# Minibinder substitutions against a Panacea domain protein

The target was the antitoxin SocA-like Panacea domain-containing protein from Bacteroidales.

Target sequence: MNKIFAFDYMLSLFEQWYKEEGKESMNFQNCSKLSVLKLLFLTAAPKREGARDLLDVFNNFHALPYGPVESDIYNAIQDNRLPSYIVTERSIIKKENVILPYRIEDYTQVKDAVNTLKEKNEHLILLNAFSLVEITHKWESWRQSITFARLMEMSSYKMTIESIRNDRNKYFE

Starting minibinder: MKDKEYEEFKKHFEEIKKAKEKIVKEGKKLTKKEIKEYKRIAASLQEFFDKYPSEEAKELRDELFEIRKLLLEQMNQ

Predicted structure:
Amino acid sequence: MNKIFAFDYMLSLFEQWYKEEGKESMNFQNCSKLSVLKLLFLTAAPKREGARDLLDVFNNFHALPYGPVESDIYNAIQDNRLPSYIVTERSIIKKENVILPYRIEDYTQVKDAVNTLKEKNEHLILLNAFSLVEITHKWESWRQSITFARLMEMSSYKMTIESIRNDRNKYFE
Amino acid sequence: MKDKEYEEFKKHFEEIKKAKEKIVKEGKKLTKKEIKEYKRIAASLQEFFDKYPSEEAKELRDELFEIRKLLLEQMNQ
Repeated sequence: MNKIFAFDYMLSLFEQWYKEEGKESMNFQNCSKLSVLKLLFLTAAPKREGARDLLDVFNNFHALPYGPVESDIYNAIQDNRLPSYIVTERSIIKKENVILPYRIEDYTQVKDAVNTLKEKNEHLILLNAFSLVEITHKWESWRQSITFARLMEMSSYKMTIESIRNDRNKYFE
Repeated sequence: MKDKEYEEFKKHFEEIKKAKEKIVKEGKKLTKKEIKEYKRIAASLQEFFDKYPSEEAKELRDELFEIRKLLLEQMNQ
């Protein structure tokens, strides 16, 4: 699976999830970059001990003050490299007339991960960005890495795949 | 194959525990030189944990985490 395409497809699944859970007056286009970056972490992480995850695809998470960030996805957002979406600080704009450069049939693991996250907490998609950040702050893997970054006077530090997988307290609320 | 690296890890871990004793048991404020040396030791320990992830080492990682919080408090005074 291509990392950028997996996230592009994931955003389409978040949009669908938002429509299922949101009121008609609410619009996915008003979601923020911060929100979808936190939802990416919660989607990619294993939902219980030993469960399948997407960390072999999304393998570049770093602990930042506002929670885990997949650095390659952050850069893809900043460089406008997503096929279907423009993601800004305050909005997500769906591109028109996109011919997808990938087949969704090749990305069923992304759909499975989103569905498993829904089962854990179907209301996550409606939470504001700061509530999502607070959830991710509970993860030992983030707390360990951010404290080390702060000690070393660095802006961030890598969260290893193993630290995320072995996190004993996997929080989704 | 990790015998040499593990012995170095143990030495560094015992050394950084001295920071905790100085701060908590003796009530000392660390000097800038001491903080710099303990940061170097903390970096070495983190590299070991990154290279050799193990669930069995969870208690050691937790103890290192507590020591890092104490060092961070010393830096921010």

All structures and binding effects here were predicted by a model, so experiments might show something different.

## Trial 1: K69L

Replacing K69 in binder helix 3 with leucine ranked far worse than the starting design, which remained the reference. The lysine had only grazed target T147, yet the variant could not be placed reliably on the target. So slight a contact did not explain so large a loss.

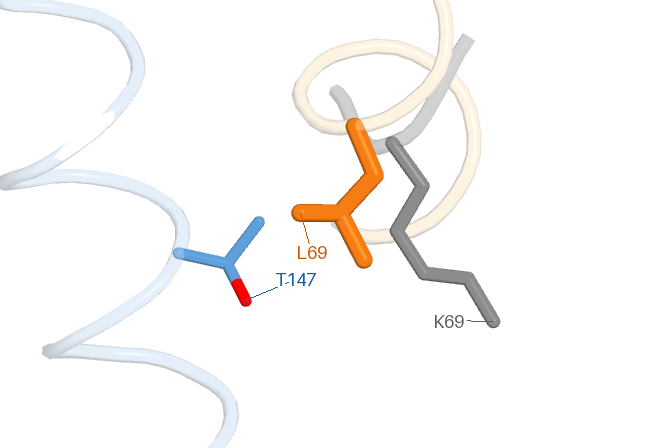
K69L near target T147, with the variant laid onto the earlier design's pose (old side chain gray, new one orange, target residues blue). The close-ups each come from a single predicted structure, whose polar contacts are dashed; the description keeps to bonds found in a majority of the models.

## Trial 2: R68W

The calculation strongly favored R68W, also in helix 3, and this variant became the reference. The arginine had hydrogen-bonded to the side chain and backbone of target Q144 while resting against F148 and L151. Tryptophan gave up those bonds but kept the nonpolar contacts, suggesting that this greasy patch suited an indole ring better than a positive charge. Elsewhere, binder E55 came against target N166 and binder D62 gained a hydrogen bond to target Q144, which may also have helped.

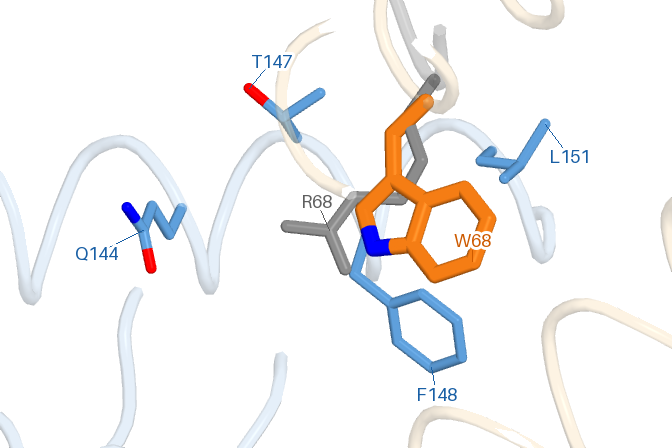
R68W with target Q144, T147, F148 and L151.

## Trial 3: F65H

F65H ranked about level with the reference and was not kept. From helix 3, phenylalanine had lain across target R143, Q144 and T147. The smaller, more polar histidine retained Q144 and T147, so reaching R143 appeared dispensable.

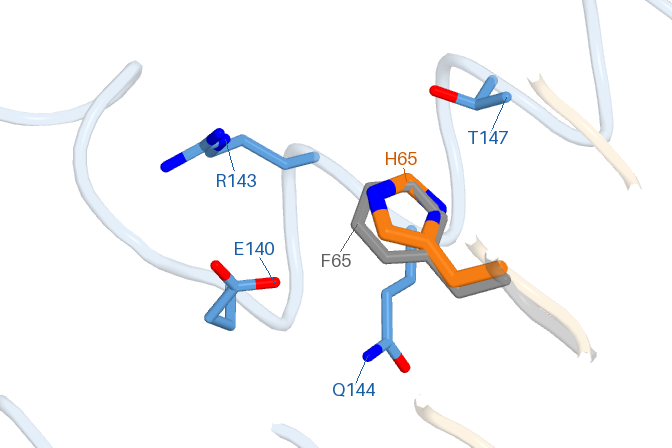
F65H with target E140, R143, Q144 and T147.

## Trial 4: P53Y, E55R, F65W and W68N

Together, P53Y, E55R, F65W and W68N were computed to be favorable, and all were carried into the new reference. In the binder loop, P53 had scarcely reached target E162, whereas tyrosine lay against both E162 and N166. Binder E55 had sat near the like charge of target E49. Arginine turned that pairing into a salt bridge and hydrogen-bonded to target N166, though a backbone hydrogen bond to E162 was lost.

On helix 3, W65 kept the phenylalanine's contacts and added a hydrogen bond to target T147, while N68 retained target L151 but lost F148. Binder K39 also gained a hydrogen bond to the backbone of target L151. Better charge matching in the loop was a plausible contributor, but no substitution could be credited alone.

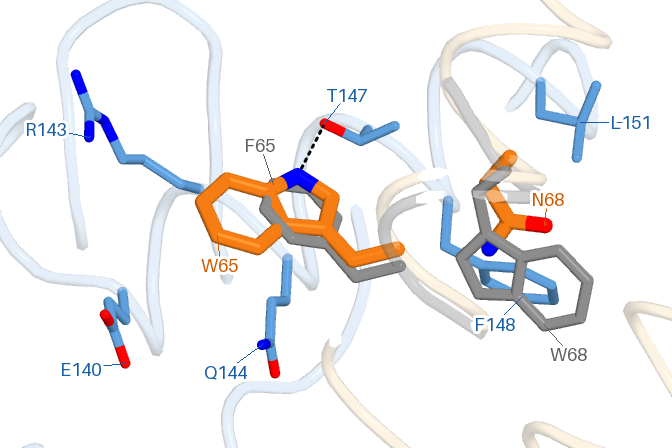
F65W and W68N with target E140, R143, Q144, T147, F148 and L151.

## Trial 5: A43M

The calculation was indifferent to A43M in helix 2, so alanine stayed. It already touched target F148, and methionine extended that contact to M152. The extra nonpolar contact may have been offset by the cost of ordering a flexible side chain.

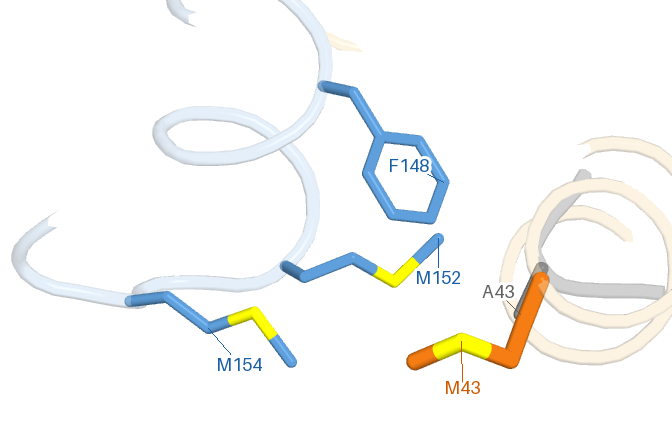
A43M with target F148, M152 and M154.

## Trial 6: W65F

Restoring phenylalanine with W65F left the ranking essentially unchanged, and the reference kept tryptophan. Both rings covered target R143, Q144 and T147. The hydrogen bond to T147 disappeared, while binder A43 picked up target M152. That bond therefore seemed optional, and the gain in trial 4 probably arose among the other substitutions.

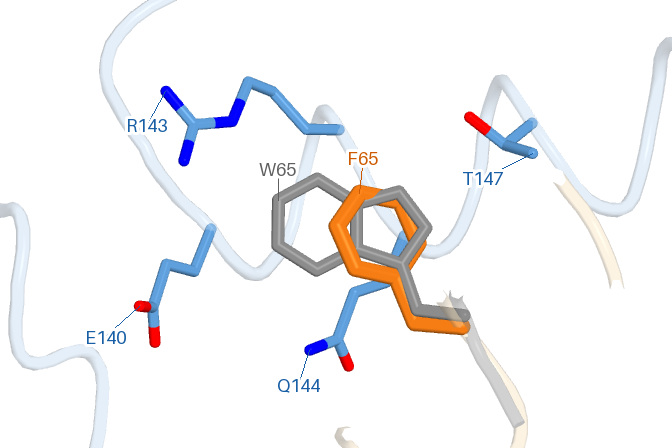
W65F with target E140, R143, Q144 and T147.

## Trial 7: D50E, Y53L, K58Q and W65Y

The combination of D50E, Y53L, K58Q and W65Y ranked worse than the reference and was dropped. E50 preserved the aspartate's contact and hydrogen bond with target Y157. L53 kept target E162 but lost N166, and Y65 kept the ring contacts without the hydrogen bond to target T147. Neutral Q58 stayed against target R168 but gave up the salt bridge to E140.

Binder D62 gained a salt bridge to target R168, evidently too little to compensate. Since the T147 bond had seemed optional, the losses at binder positions 53 and 58 were the likelier causes, though neither was tested alone.

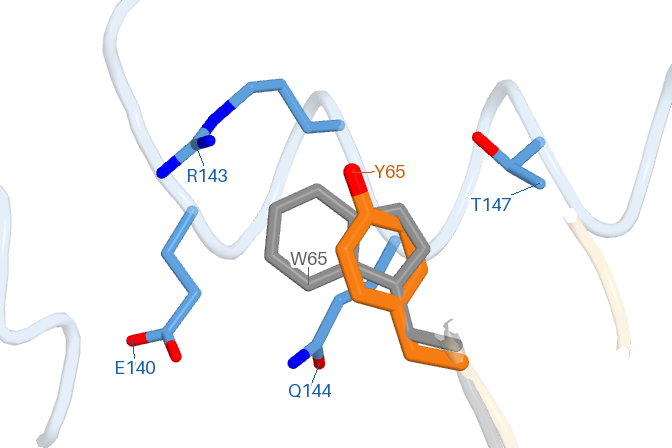
W65Y with target E140, R143, Q144 and T147.

## Trial 8: K39R, R55L, N68L and M75R

As a group, K39R, R55L, N68L and M75R were strongly disfavored by the calculation, and the reference stood. R39 reproduced the lysine's interactions with target L151, M152 and E153. L55 still touched target N166 but lost the hydrogen bond to it and the salt bridge to E49. L68 met target F148 instead of L151. R75 traded methionine's packing against target L151 and E153 for a salt bridge to E153 and a hydrogen bond to the R150 backbone.

Binder W65 also lost its bond to target T147, while binder D62 no longer sat near the like charge of target E140. Weaker loop anchoring and thinner coverage of target L151 could both have contributed.

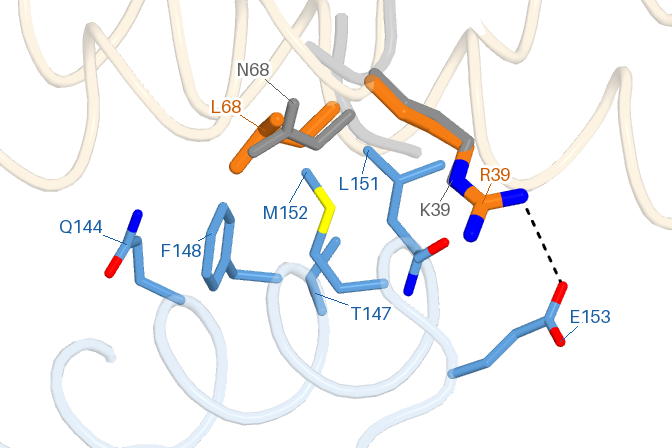
K39R and N68L with target Q144, T147, F148, L151, M152 and E153.

## Trial 9: N68E

N68E was computed to be roughly neutral and was not adopted. Glutamate leaned on target L151 as asparagine had, and binder D62 gained a salt bridge to target R168. Position 68 thus tolerated a negative charge, hinting that the gain in trial 2 might have owed something to removing arginine.

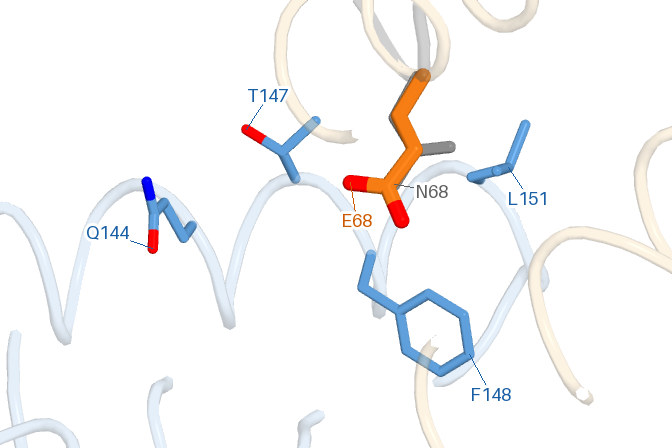
N68E with target Q144, T147, F148 and L151.

## Trial 10: A42V, Y53R, R55Y and D62N

With A42V, Y53R, R55Y and D62N, the design ranked far worse than the reference and was discarded. Binder A42 had only skimmed target F148 and L151, but the other positions had been more involved: Y53 against target E162 and N166, R55 bonded to target E49 and N166, and D62 bonded to target Q144. No dependable bound arrangement emerged, so the new contacts were unknown. Tyrosine could not have replaced the E49 salt bridge, one possible cause among several.

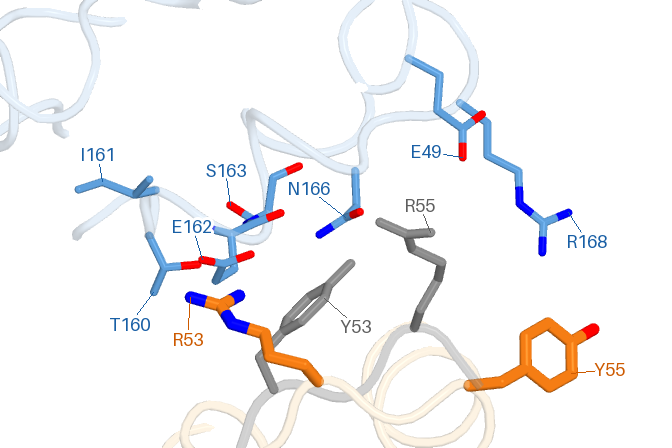
Y53R and R55Y laid onto the earlier design's pose, with target E49, T160, I161, E162, S163, N166 and R168.

## Trial 11: L71K

L71K in helix 3 was computed to be highly unfavorable, so leucine stayed. It had made a nonpolar contact with target L151, and with lysine the model could not settle on a binding position. A charged amine probably suited that hydrophobic spot poorly, since shedding water from a charge is costly.

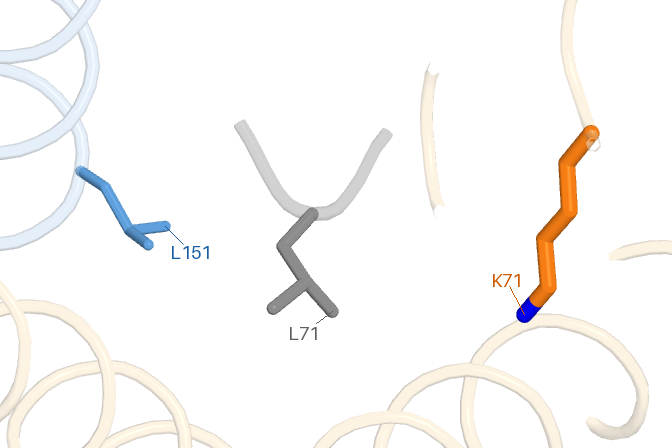
L71K laid onto the earlier design's pose, with target L151.

## Trial 12: L72E

The calculation also heavily disfavored L72E, leaving the reference unchanged. Leucine had rested against target R150. Although glutamate might have been expected to pair with that arginine, the variant's placement was uncertain. The leucine had probably been using the arginine's hydrocarbon stretch, a surface better matched by a nonpolar partner.

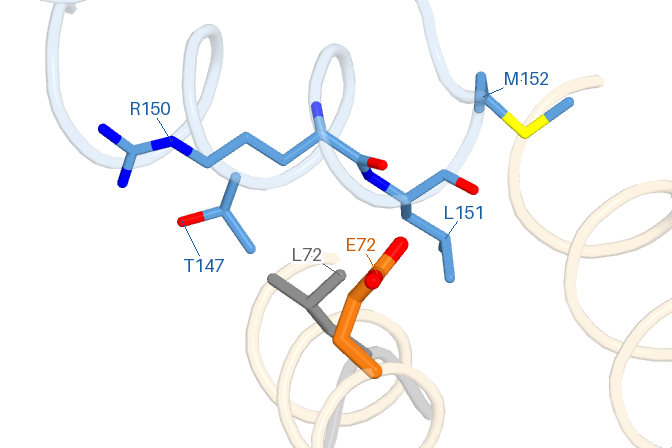
L72E laid onto the earlier design's pose, with target T147, R150, L151 and M152.

## Trial 13: R61V, D62N, L71V and L72R

Combining R61V, D62N, L71V and L72R ranked far worse than the reference, and none was kept. V61 met target Q144 more fully than arginine had, while N62 lost the hydrogen bond to Q144 and only brushed target E140 and R168. V71 still reached target L151. R72 touched target R150 and L151 but brought its positive charge close to that of R150.

Binder Y38 gained contact with target L151, while binder K39 lost its bond to that residue's backbone. Repulsion at position 72 was a reasonable suspect, consistent with a preference for an uncharged side chain there, but its effect was not isolated.

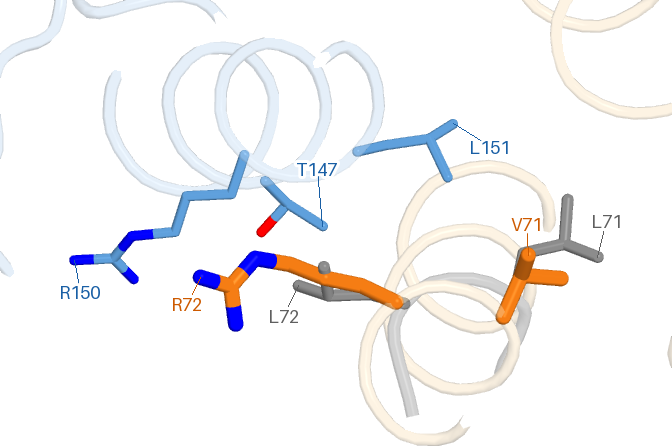
L72R and L71V with target T147, R150 and L151.

## Trial 14: L45I

L45I in helix 2 ranked about the same as the reference and was not retained. Neither isomer made a lasting contact with the target, which fitted the lack of effect.

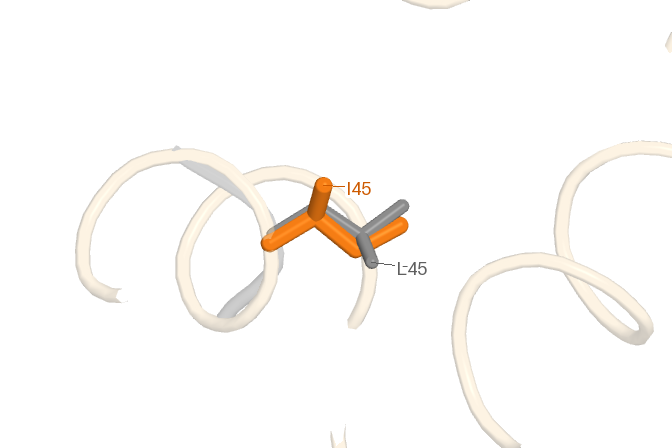
L45I, with no target residue close enough to be drawn.

## Trial 15: K69I

K69I was neither favored nor disfavored, and lysine stayed. Both side chains only grazed target T147, while binder D50 gained contact and a salt bridge with target K158. Given this result, the poor showing of K69L could not simply be blamed on losing a charge. Side-chain shape or the intervening substitutions might have mattered, but the contacts did not settle it.

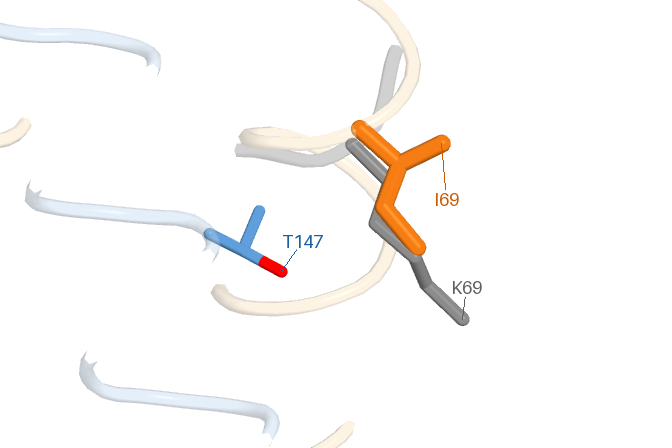
K69I with target T147.

## Trial 16: R61T

The ranking hardly moved with R61T in helix 3, so the reference was retained. Both arginine and threonine made only marginal contact with target Q144. Binder A43 reached target M152 and binder D50 formed a salt bridge with target K158, again without a net computed benefit.

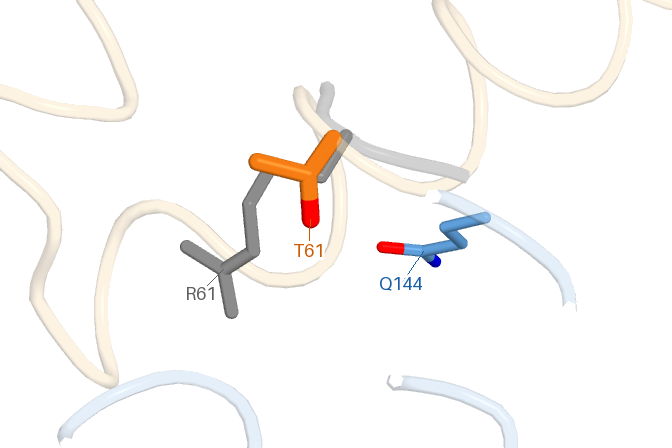
R61T with target Q144.

## The final design and what the predictions favored

The best design came from trial 4. It ranked far better than the start, had a confidently predicted interface, and carried the net substitutions P53Y, E55R, F65W and R68N.

Final minibinder: MKDKEYEEFKKHFEEIKKAKEKIVKEGKKLTKKEIKEYKRIAASLQEFFDKYYSREAKELRDELWEINKLLLEQMNQ

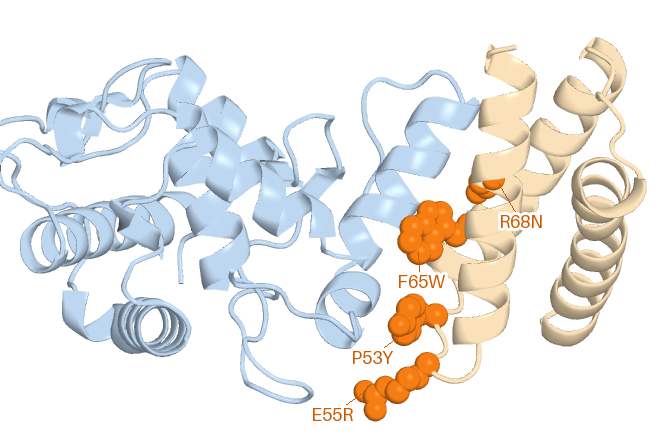
The whole final complex, with the target pale blue, the binder pale orange and side chains that differ from the start as orange spheres.

The predictions favored nonpolar coverage of target R150 and L151, most clearly by binder L71 and L72, with M75 alongside. Helix 2 supported this in the model, with K39 pairing with target E153, A43 and Q46 meeting target F148, and D50 hydrogen-bonding to target Y157. Position 65 accepted phenylalanine, histidine or tryptophan. At position 68, tryptophan ranked far above arginine, although asparagine and glutamate also served in the later design.

Around the loop, the favored arrangement had aromatic Y53 against target E162 and N166, positive R55 and K58 facing target E49 and E140, and D62 hydrogen-bonding to target Q144. These preferences were less certain because they came from combined substitutions.

The calculations argued against charges at binder positions 71 and 72, against sets of substitutions that removed the salt bridges of R55 or K58, and against leucine at 69 in the starting design. Extra contacts with target M152 or K158 brought no predicted gain.